The target is large ribosomal subunit protein uL29 from Terrabacteria group bacterium ANGP1.

Target sequence: MSAGDLRELGMSDLAKRLEEAREELFNLRLQRASGKLLNPARVVLVRRTVARLLTVLRERAAGTAEPAGGRP

Starting nanobody, numbered sequentially along its chain: QVQLVETGGGLVQAGGSLRLSCAASGNISSLSMTGWFRQAPGKQRELVAAITSRGIPLYADSVKGRFTISRDNTKGSVYLQMNSLKPEDTAVYYCAAIGSSNRGYEWDYWGRGTQVTVSS

The two are predicted to dock like this:
């Protein structure tokens, strides 16, 4: 998922993507612990995706309360 | 349709604690996030905390470490535990929720709010 793609998602979609990435990260960590992890670089990528999704979602959600002239 | 009702507001001394509850009724299985906003007199409404349907929390920087959002999976209720309260936390606190089809900035459902007053 590219940064440009995240900007196009609404809050519900961002929340869903965050939940999916968190689940993937959990599963990758289980695979590593059991010696079954096939792609260690994937852990790094998914961890960064989780962090990015959290940042974007928090900013998007806060934006509904932020600008004096840009409120809904 | 979803209705949200806040409880647990009140008057508390600085340094004290309060727990806010948001009870949701209606088609609550369609919600993807529930959260808390607050609005102090003369200020814009701001996000305090939100939690996804699977329990992933997010917080405004001003409350991180002091407030904890949680959900009761059995009832679908959402709670905001507010510790180490400061006079700056004085505001009306609103519960809000987002439906699974939400595609924009707007939160779909809003409660009527509950007053929290923190005296110095």
């Amino acid at each position: 998922m590219s940064a440009g793609d995240l900007r196009e998602l609404g809050m519900s979609d961002l929340a869903k993507r965050l939940e999916e990435a968190r689940e993937e990260l959990f599963n990758l960590r289980l695979q590593r612990a059991s010696g079954k992890l096939l792609n260690p670089a994937r852990v790094v990528l998914v961890r960064r995706t989780v962090a990015r999704l959290l940042t974007v979602l928090r900013e998007r959600a806060a934006g509904t309360a932020e600008p004096a002239g840009g409120r809904p | 349709q979803v209705q949200l009702v806040e409880t647990g507001g009140g008057l508390v001394q600085a340094g004290g604690s309060l727990r806010l509850s948001c009870a949701a009724s209606g088609n609550i299985s369609s919600l993807s996030m529930t959260g808390w906003f607050r609005q102090a007199p003369g200020k814009q409404r701001e996000l305090v905390a939100a939690i996804t349907s699977r329990g992933i929390p997010l917080y405004a920087d001003s409350v991180k470490g002091r407030f904890t959002i949680s959900r009761d999976n059995t009832k679908g209720s959402v709670y905001l535990q507010m510790n180490s309260l400061k006079p700056e936390d004085t505001a009306v606190y609103y519960c809000a929720a987002i439906g699974s089809s939400n595609r924009g900035y707007e939160w779909d459902y809003w409660g009527r709010g509950t007053q929290v007053t923190v005296s110095s």

All structures and binding effects here are computed predictions, not measurements.

Under the binder changes Ser53→Phe/Arg54→Lys, predicted affinity goes up, making this variant the current lead. Both CDR2 positions keep their backbone hydrogen bonds to target Glu19, though 53 loses its side-chain bond to that residue and 54 its salt bridge to target Glu23. Binder Tyr105 gains packing against target Thr64. The lost polar contacts seem dispensable, but the gain has no obvious explanation.

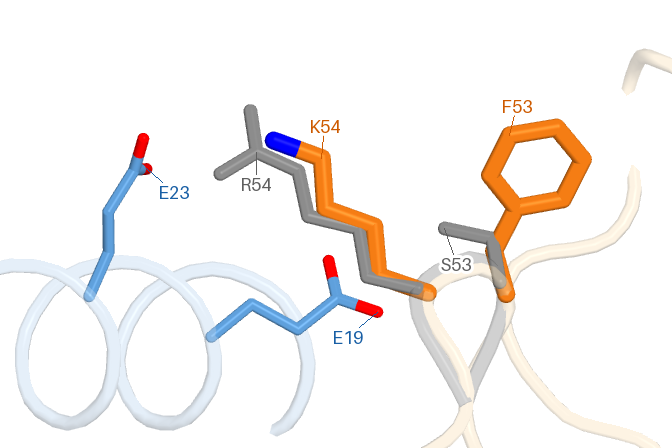
Ser53→Phe/Arg54→Lys beside target Glu19 and Glu23, with old side chains gray, new ones orange and target residues blue. The close-ups each come from a single predicted structure, whose polar contacts are dashed; the text goes by what most predictions agree on, which may be fewer bonds.

The predicted verdict on Leu58→Pro/Ser100→Lys is much weaker binding. Binder Leu58 had packed against target Leu57 and Arg58, and the backbone of Ser100 had bonded to target Ser12. The variant cannot be placed reliably on the target. Proline may distort CDR2, but either change could be responsible.

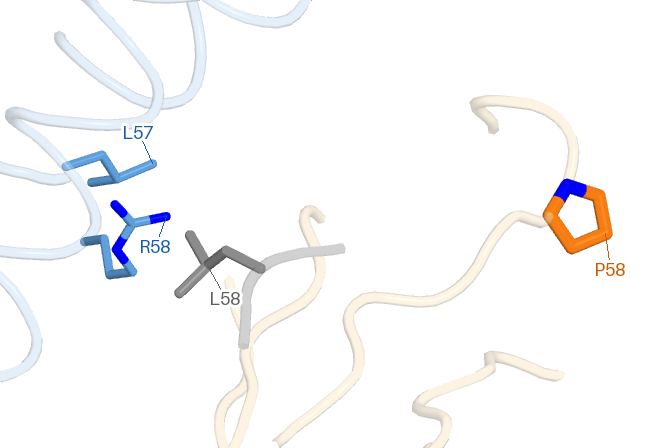
Leu58→Pro near target Leu57 and Arg58, with the variant overlaid on the earlier design's pose.

With Met33→Leu/Ile98→Val introduced, predicted affinity rises, and the pair is carried forward. Position 33 in CDR1 still rests against target Leu57, and 98 in CDR3 against target Met11. Binder Gly104 gains a backbone-to-backbone hydrogen bond with Met11, while Tyr105 loses its packing on target Thr64. The more compact side chains may let CDR3 settle differently.

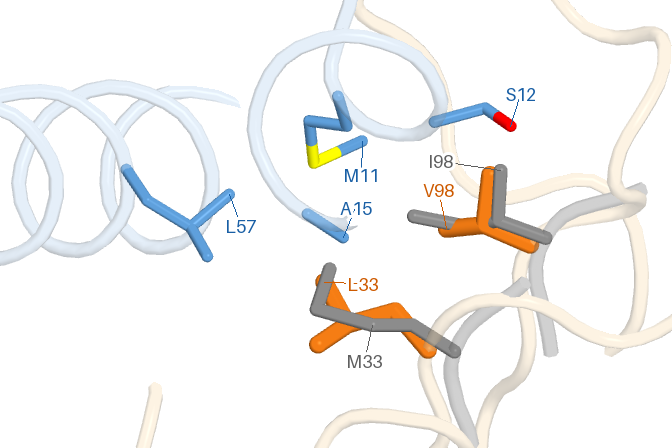
Met33→Leu/Ile98→Val with target Met11, Ser12, Ala15 and Leu57.

Modelled binding by the Ser101→Ala/Tyr105→Phe variant resembles that of the current lead, which stays. In CDR3, Ser101 only grazed target Ser12, and alanine makes no lasting contact. Phe105 packs against target Gly10 and Arg60 but lacks the tyrosine's hydrogen bonds to target Arg7 and Thr64. The tyrosine hydroxyl therefore looks nonessential.

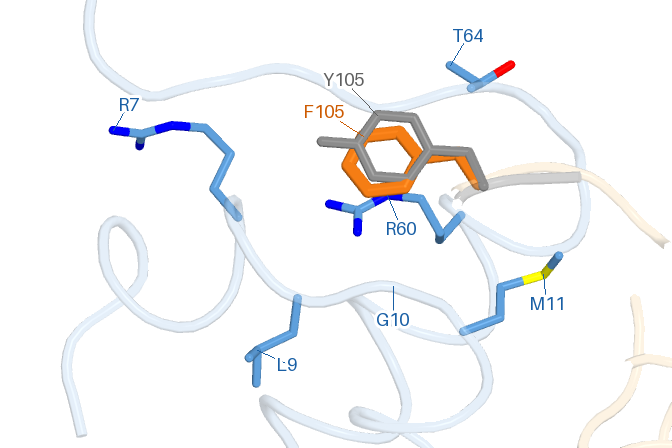
Tyr105→Phe among target Arg7, Gly10, Arg60 and Thr64.

Under Tyr105→Asn/Glu106→Ser, computed affinity goes up, and this becomes the current lead. Asn105 gives up the bond to target Arg7 but hydrogen-bonds to target Arg60 and the backbone of target Met11, while keeping the Arg60 packing and the backbone bond to target Thr64. An amide both donates and accepts hydrogen bonds, which plausibly suits this spot. Position 106 trades packing on target Ala68 for a light touch on Met11, and binder Val98 loses its Met11 packing. Neither change is tested alone, so the credit belongs to the pair.

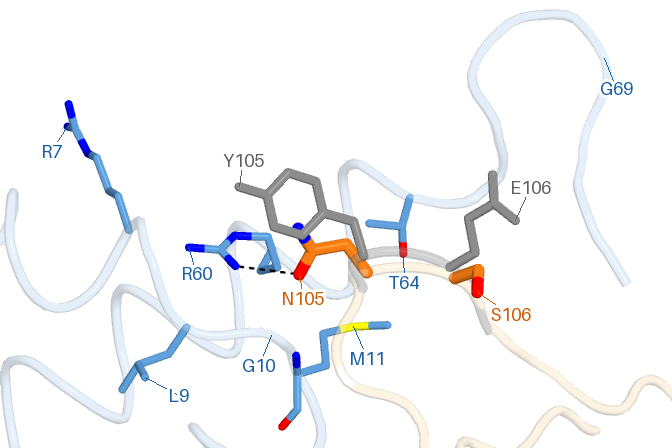
Tyr105→Asn/Glu106→Ser near target Arg7, Met11, Arg60 and Thr64.

For Ser32→Trp/Phe53→Gln, the prediction is far weaker binding. Binder Ser32 hydrogen-bonded to target Ser12, whereas tryptophan only packs there and against target Lys16. The backbone bond to Ser12 also shifts from binder Ser100 to Asn102. Since Gln53 keeps its backbone bond to target Glu19, the bulk at 32 is the likelier cause.

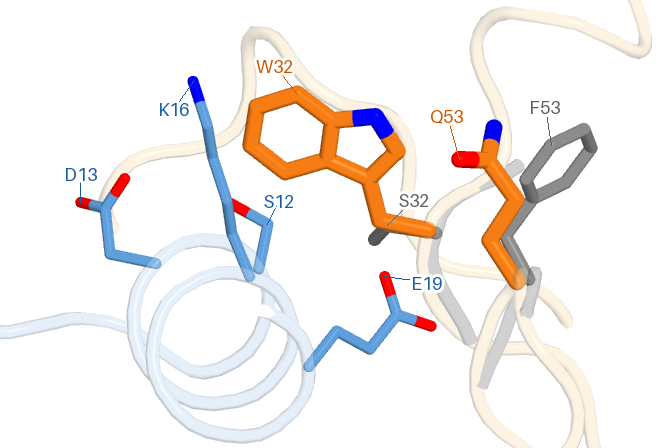
Ser32→Trp/Phe53→Gln with target Ser12, Asp13, Lys16 and Glu19.

With Lys54→Asp/Ser100→Phe in the binder, predicted affinity falls. Both positions keep their backbone hydrogen bonds, to target Glu19 and Ser12 respectively. Aspartate, however, puts a negative charge beside Glu19, and binder Thr52 loses its packing on target Ala15. Repulsion is a reasonable explanation, although the phenylalanine may contribute.

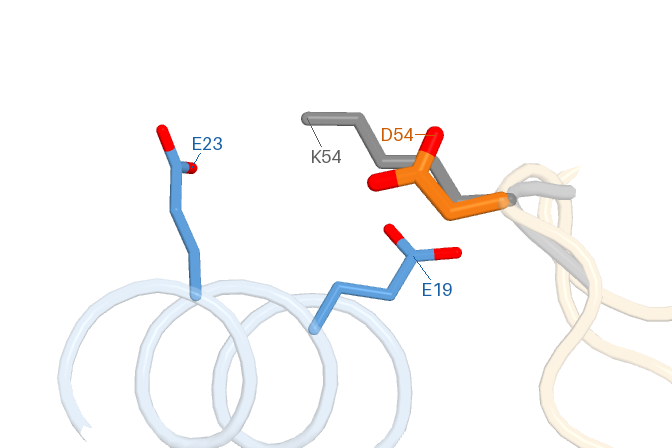
Lys54→Asp beside target Glu19 and Glu23.

The Leu33→Ile/Ser100→Pro variant trails the current lead in modelled binding. Ile33 adds target Met11 and Ala15 to its contact with target Leu57, while binder Thr52 loses Ala15. Proline has no backbone NH to donate, and the bond from position 100 to target Ser12 fades to a faint contact. The added packing apparently cannot offset these losses.

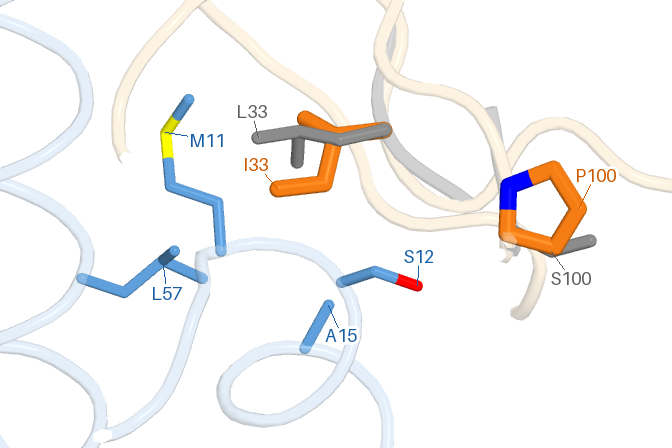
Leu33→Ile/Ser100→Pro with target Met11, Ser12, Ala15 and Leu57.

Under Pro57→Met/Gly104→Thr, predicted affinity goes down. Binder Pro57 only brushed target Leu54, and methionine finds no stable partner. Thr104 keeps the backbone bond to target Met11, but its neighbor Asn105 loses the one to target Thr64. Binder Thr52 also slips off target Ala15, and binder Lys64 nears the like-charged target Arg58. Proline and glycine both shape loops, so either replacement could shift the fit.

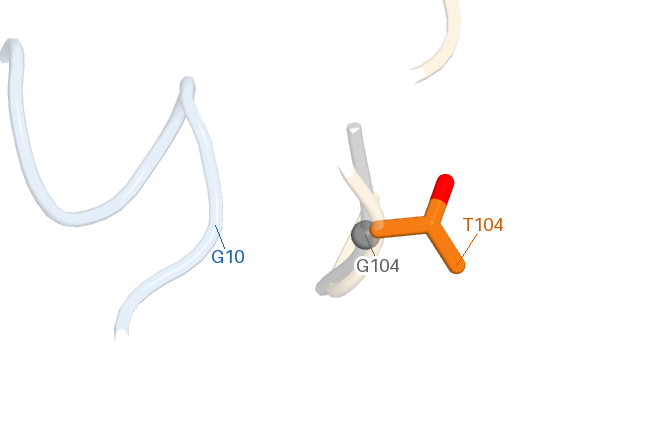
Gly104→Thr next to target Gly10.

The computed verdict on Ile56→Arg/Gly104→Tyr is a large loss of binding. Ile56 in CDR2 lay against target Leu18, Glu19 and Arg22. Arginine keeps only Arg22, placing two positive charges together, and binder Phe53 and Lys54 lose their backbone bonds to Glu19. Tyr104 also loses the backbone bond to target Met11, so both loops are disturbed.

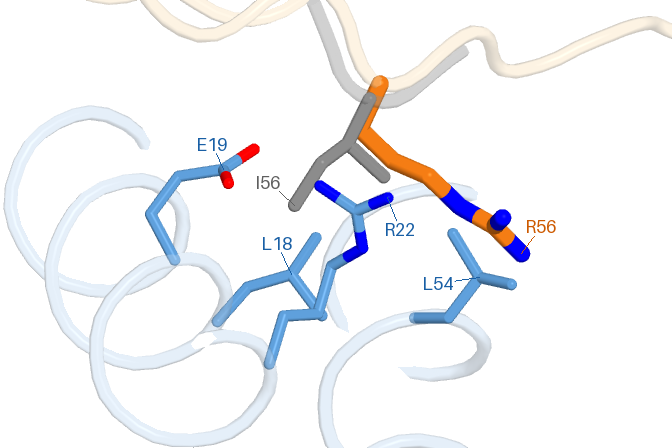
Ile56→Arg with target Leu18, Glu19, Arg22 and Leu54.

With Ser32→Tyr/Tyr59→Asp introduced, predicted affinity falls sharply. Like tryptophan, Tyr32 packs against target Ser12 and Lys16 but forfeits the serine's hydrogen bond. Position 59 in CDR2 goes from grazing target Arg58 to bonding with it through the backbone, which does not rescue the design. Two aromatics now suggest that 32 needs a small polar residue, though each came with a second change.

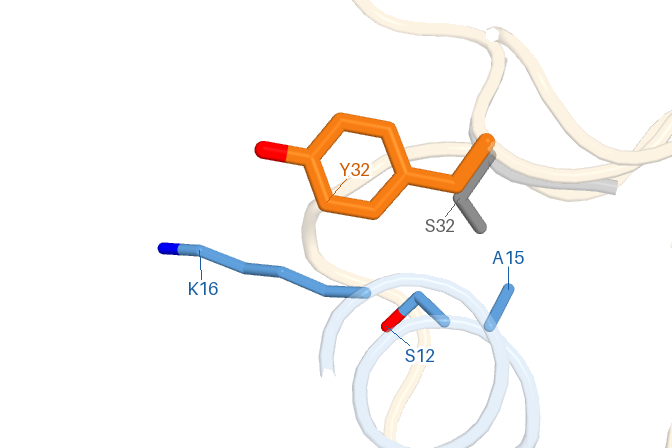
Ser32→Tyr beside target Ser12, Ala15 and Lys16.

Predicted binding by the Thr52→Tyr/Ile56→Trp variant falls far short of the current lead, and no dependable bound arrangement emerges. Binder Thr52 had packed against target Ala15 and Glu19 and hydrogen-bonded to the latter, with Ile56 covering the adjoining patch. Two large rings probably overcrowd this stretch of helix.

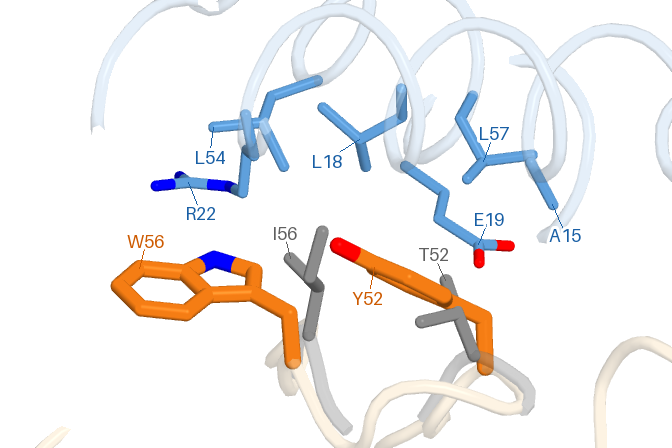
Thr52→Tyr/Ile56→Trp with target Ala15, Leu18, Glu19 and Arg22.

Under Tyr59→Phe/Gly99→Arg, modelled affinity holds steady, and the current lead is kept. Before and after, binder position 59 only skims target Arg58, and 99 in CDR3 only skims target Ser12. Such marginal contact probably explains why even a long, charged arginine is tolerated.

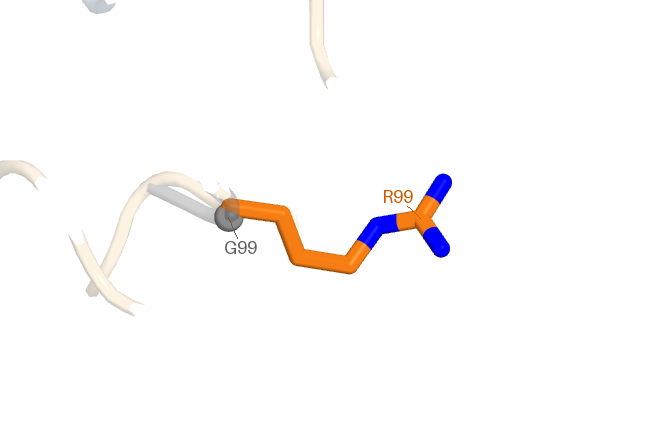
Gly99→Arg, with no target residue near enough to be drawn.

For Ile56→Lys/Gly104→Val, the prediction is much poorer binding, with no convincing placement on the target. Lysine would bring a positive charge to the patch of target Leu18, Glu19 and Arg22 that isoleucine covered. Valine may strain the loop where glycine's backbone bonded to target Met11. The two effects cannot be separated.

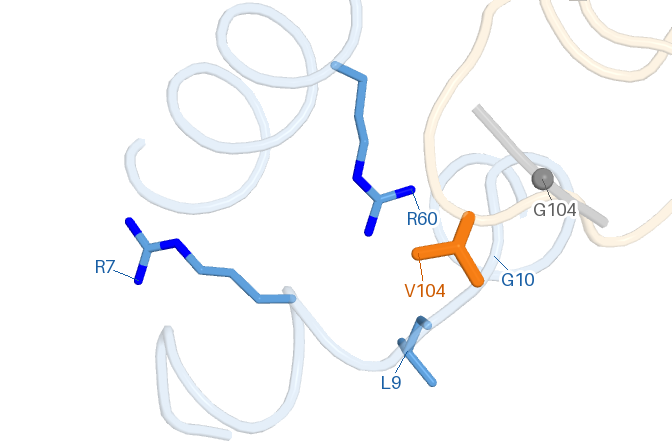
Gly104→Val near target Arg7, Leu9, Gly10 and Arg60.

With Leu33→Trp/Gly99→Tyr in place, computed affinity drops steeply. Trp33 extends beyond target Leu57 to Ala15 and Met11, bonding to the latter's backbone, and Tyr99 gains a backbone bond to target Ser12. Yet binder Leu47 loses target Ala62, and binder Trp107 loses its packing on target Ala61 and its bond to Thr64. Added bulk may pry one part of the interface open while making contacts in another.

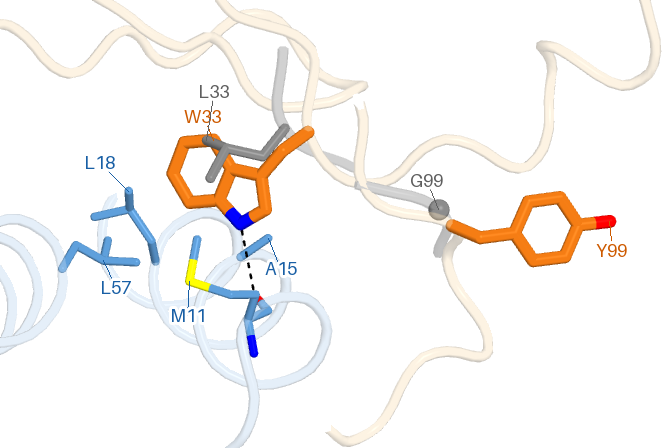
Leu33→Trp/Gly99→Tyr with target Met11, Ala15, Leu18 and Leu57.

The Pro57→Glu/Arg103→Tyr variant is expected to bind less well than the current lead. Glu57 loses the proline's slight contact with target Leu54. In CDR3, Arg103 formed a salt bridge with target Asp13, which uncharged tyrosine cannot replace, and the ring only brushes Asp13 and target Gly10. The lost charge pair is a likely cost, though the earlier variant lacking Pro57 also fared worse.

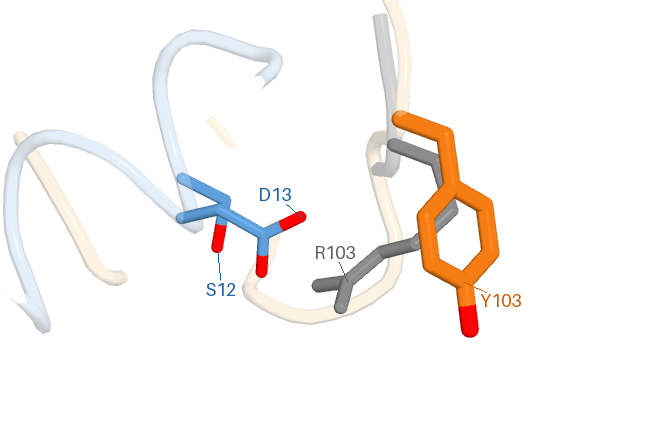
Arg103→Tyr near target Ser12 and Asp13.

Under Ile56→Pro/Gly104→Ala, predicted affinity goes down steeply. Pro56 still packs against target Leu18, Glu19 and Arg22, though it may constrain CDR2. Ala104 loses the backbone bond to target Met11, and binder Asn105 loses its own to target Thr64. Even a methyl group at 104 may upset a conformation that glycine allows.

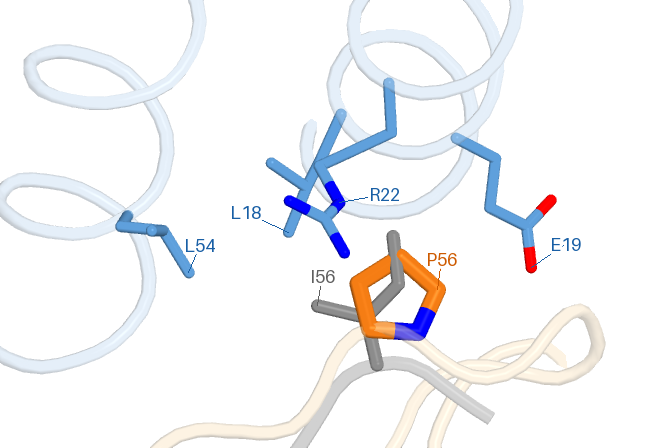
Ile56→Pro with target Leu18, Glu19, Arg22 and Leu54.

The best design overall comes from the fifth round and carries Met33→Leu/Ser53→Phe/Arg54→Lys/Ile98→Val/Tyr105→Asn/Glu106→Ser. It is predicted to bind far better than the starting nanobody, with a confidently modelled interface.

Final sequence: QVQLVETGGGLVQAGGSLRLSCAASGNISSLSLTGWFRQAPGKQRELVAAITFKGIPLYADSVKGRFTISRDNTKGSVYLQMNSLKPEDTAVYYCAAVGSSNRGNSWDYWGRGTQVTVSS

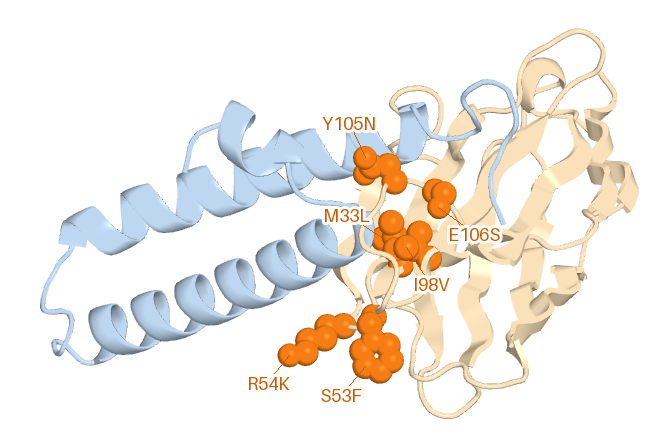
The final complex, with the target pale blue, the binder pale orange and side chains that differ from the start as orange spheres.

Against this target, the predictions favor compact side chains and intact backbone hydrogen bonds. In CDR1, they favor small, polar Ser32 at target Ser12 and a modest hydrophobe, Leu33, on target Leu57. In CDR2, Thr52 and the backbones of 53 and 54 hold target Glu19, with a positive residue apparently preferred over an acidic one at 54. Aliphatic Ile56 covers target Leu18, Glu19 and Arg22, and Leu58 joins the packing on target Leu57.

In CDR3, they favor Ser100 bonding to target Ser12, positive Arg103 opposite target Asp13, flexible Gly104 at target Met11, and the amide of Asn105 bridging Met11 and target Arg60. Binder Trp107 and the framework residues Phe37, Arg45 and Leu47, none of them varied here, cover target Ala61, Ala62, Thr64 and Ala65.

The predictions argue against large rings at binder positions 32, 33, 52 and 56, positive charge at 56, proline at 56, 58 or 100, and replacing Pro57 or Gly104. Because every round pairs two changes, each of these preferences remains an inference.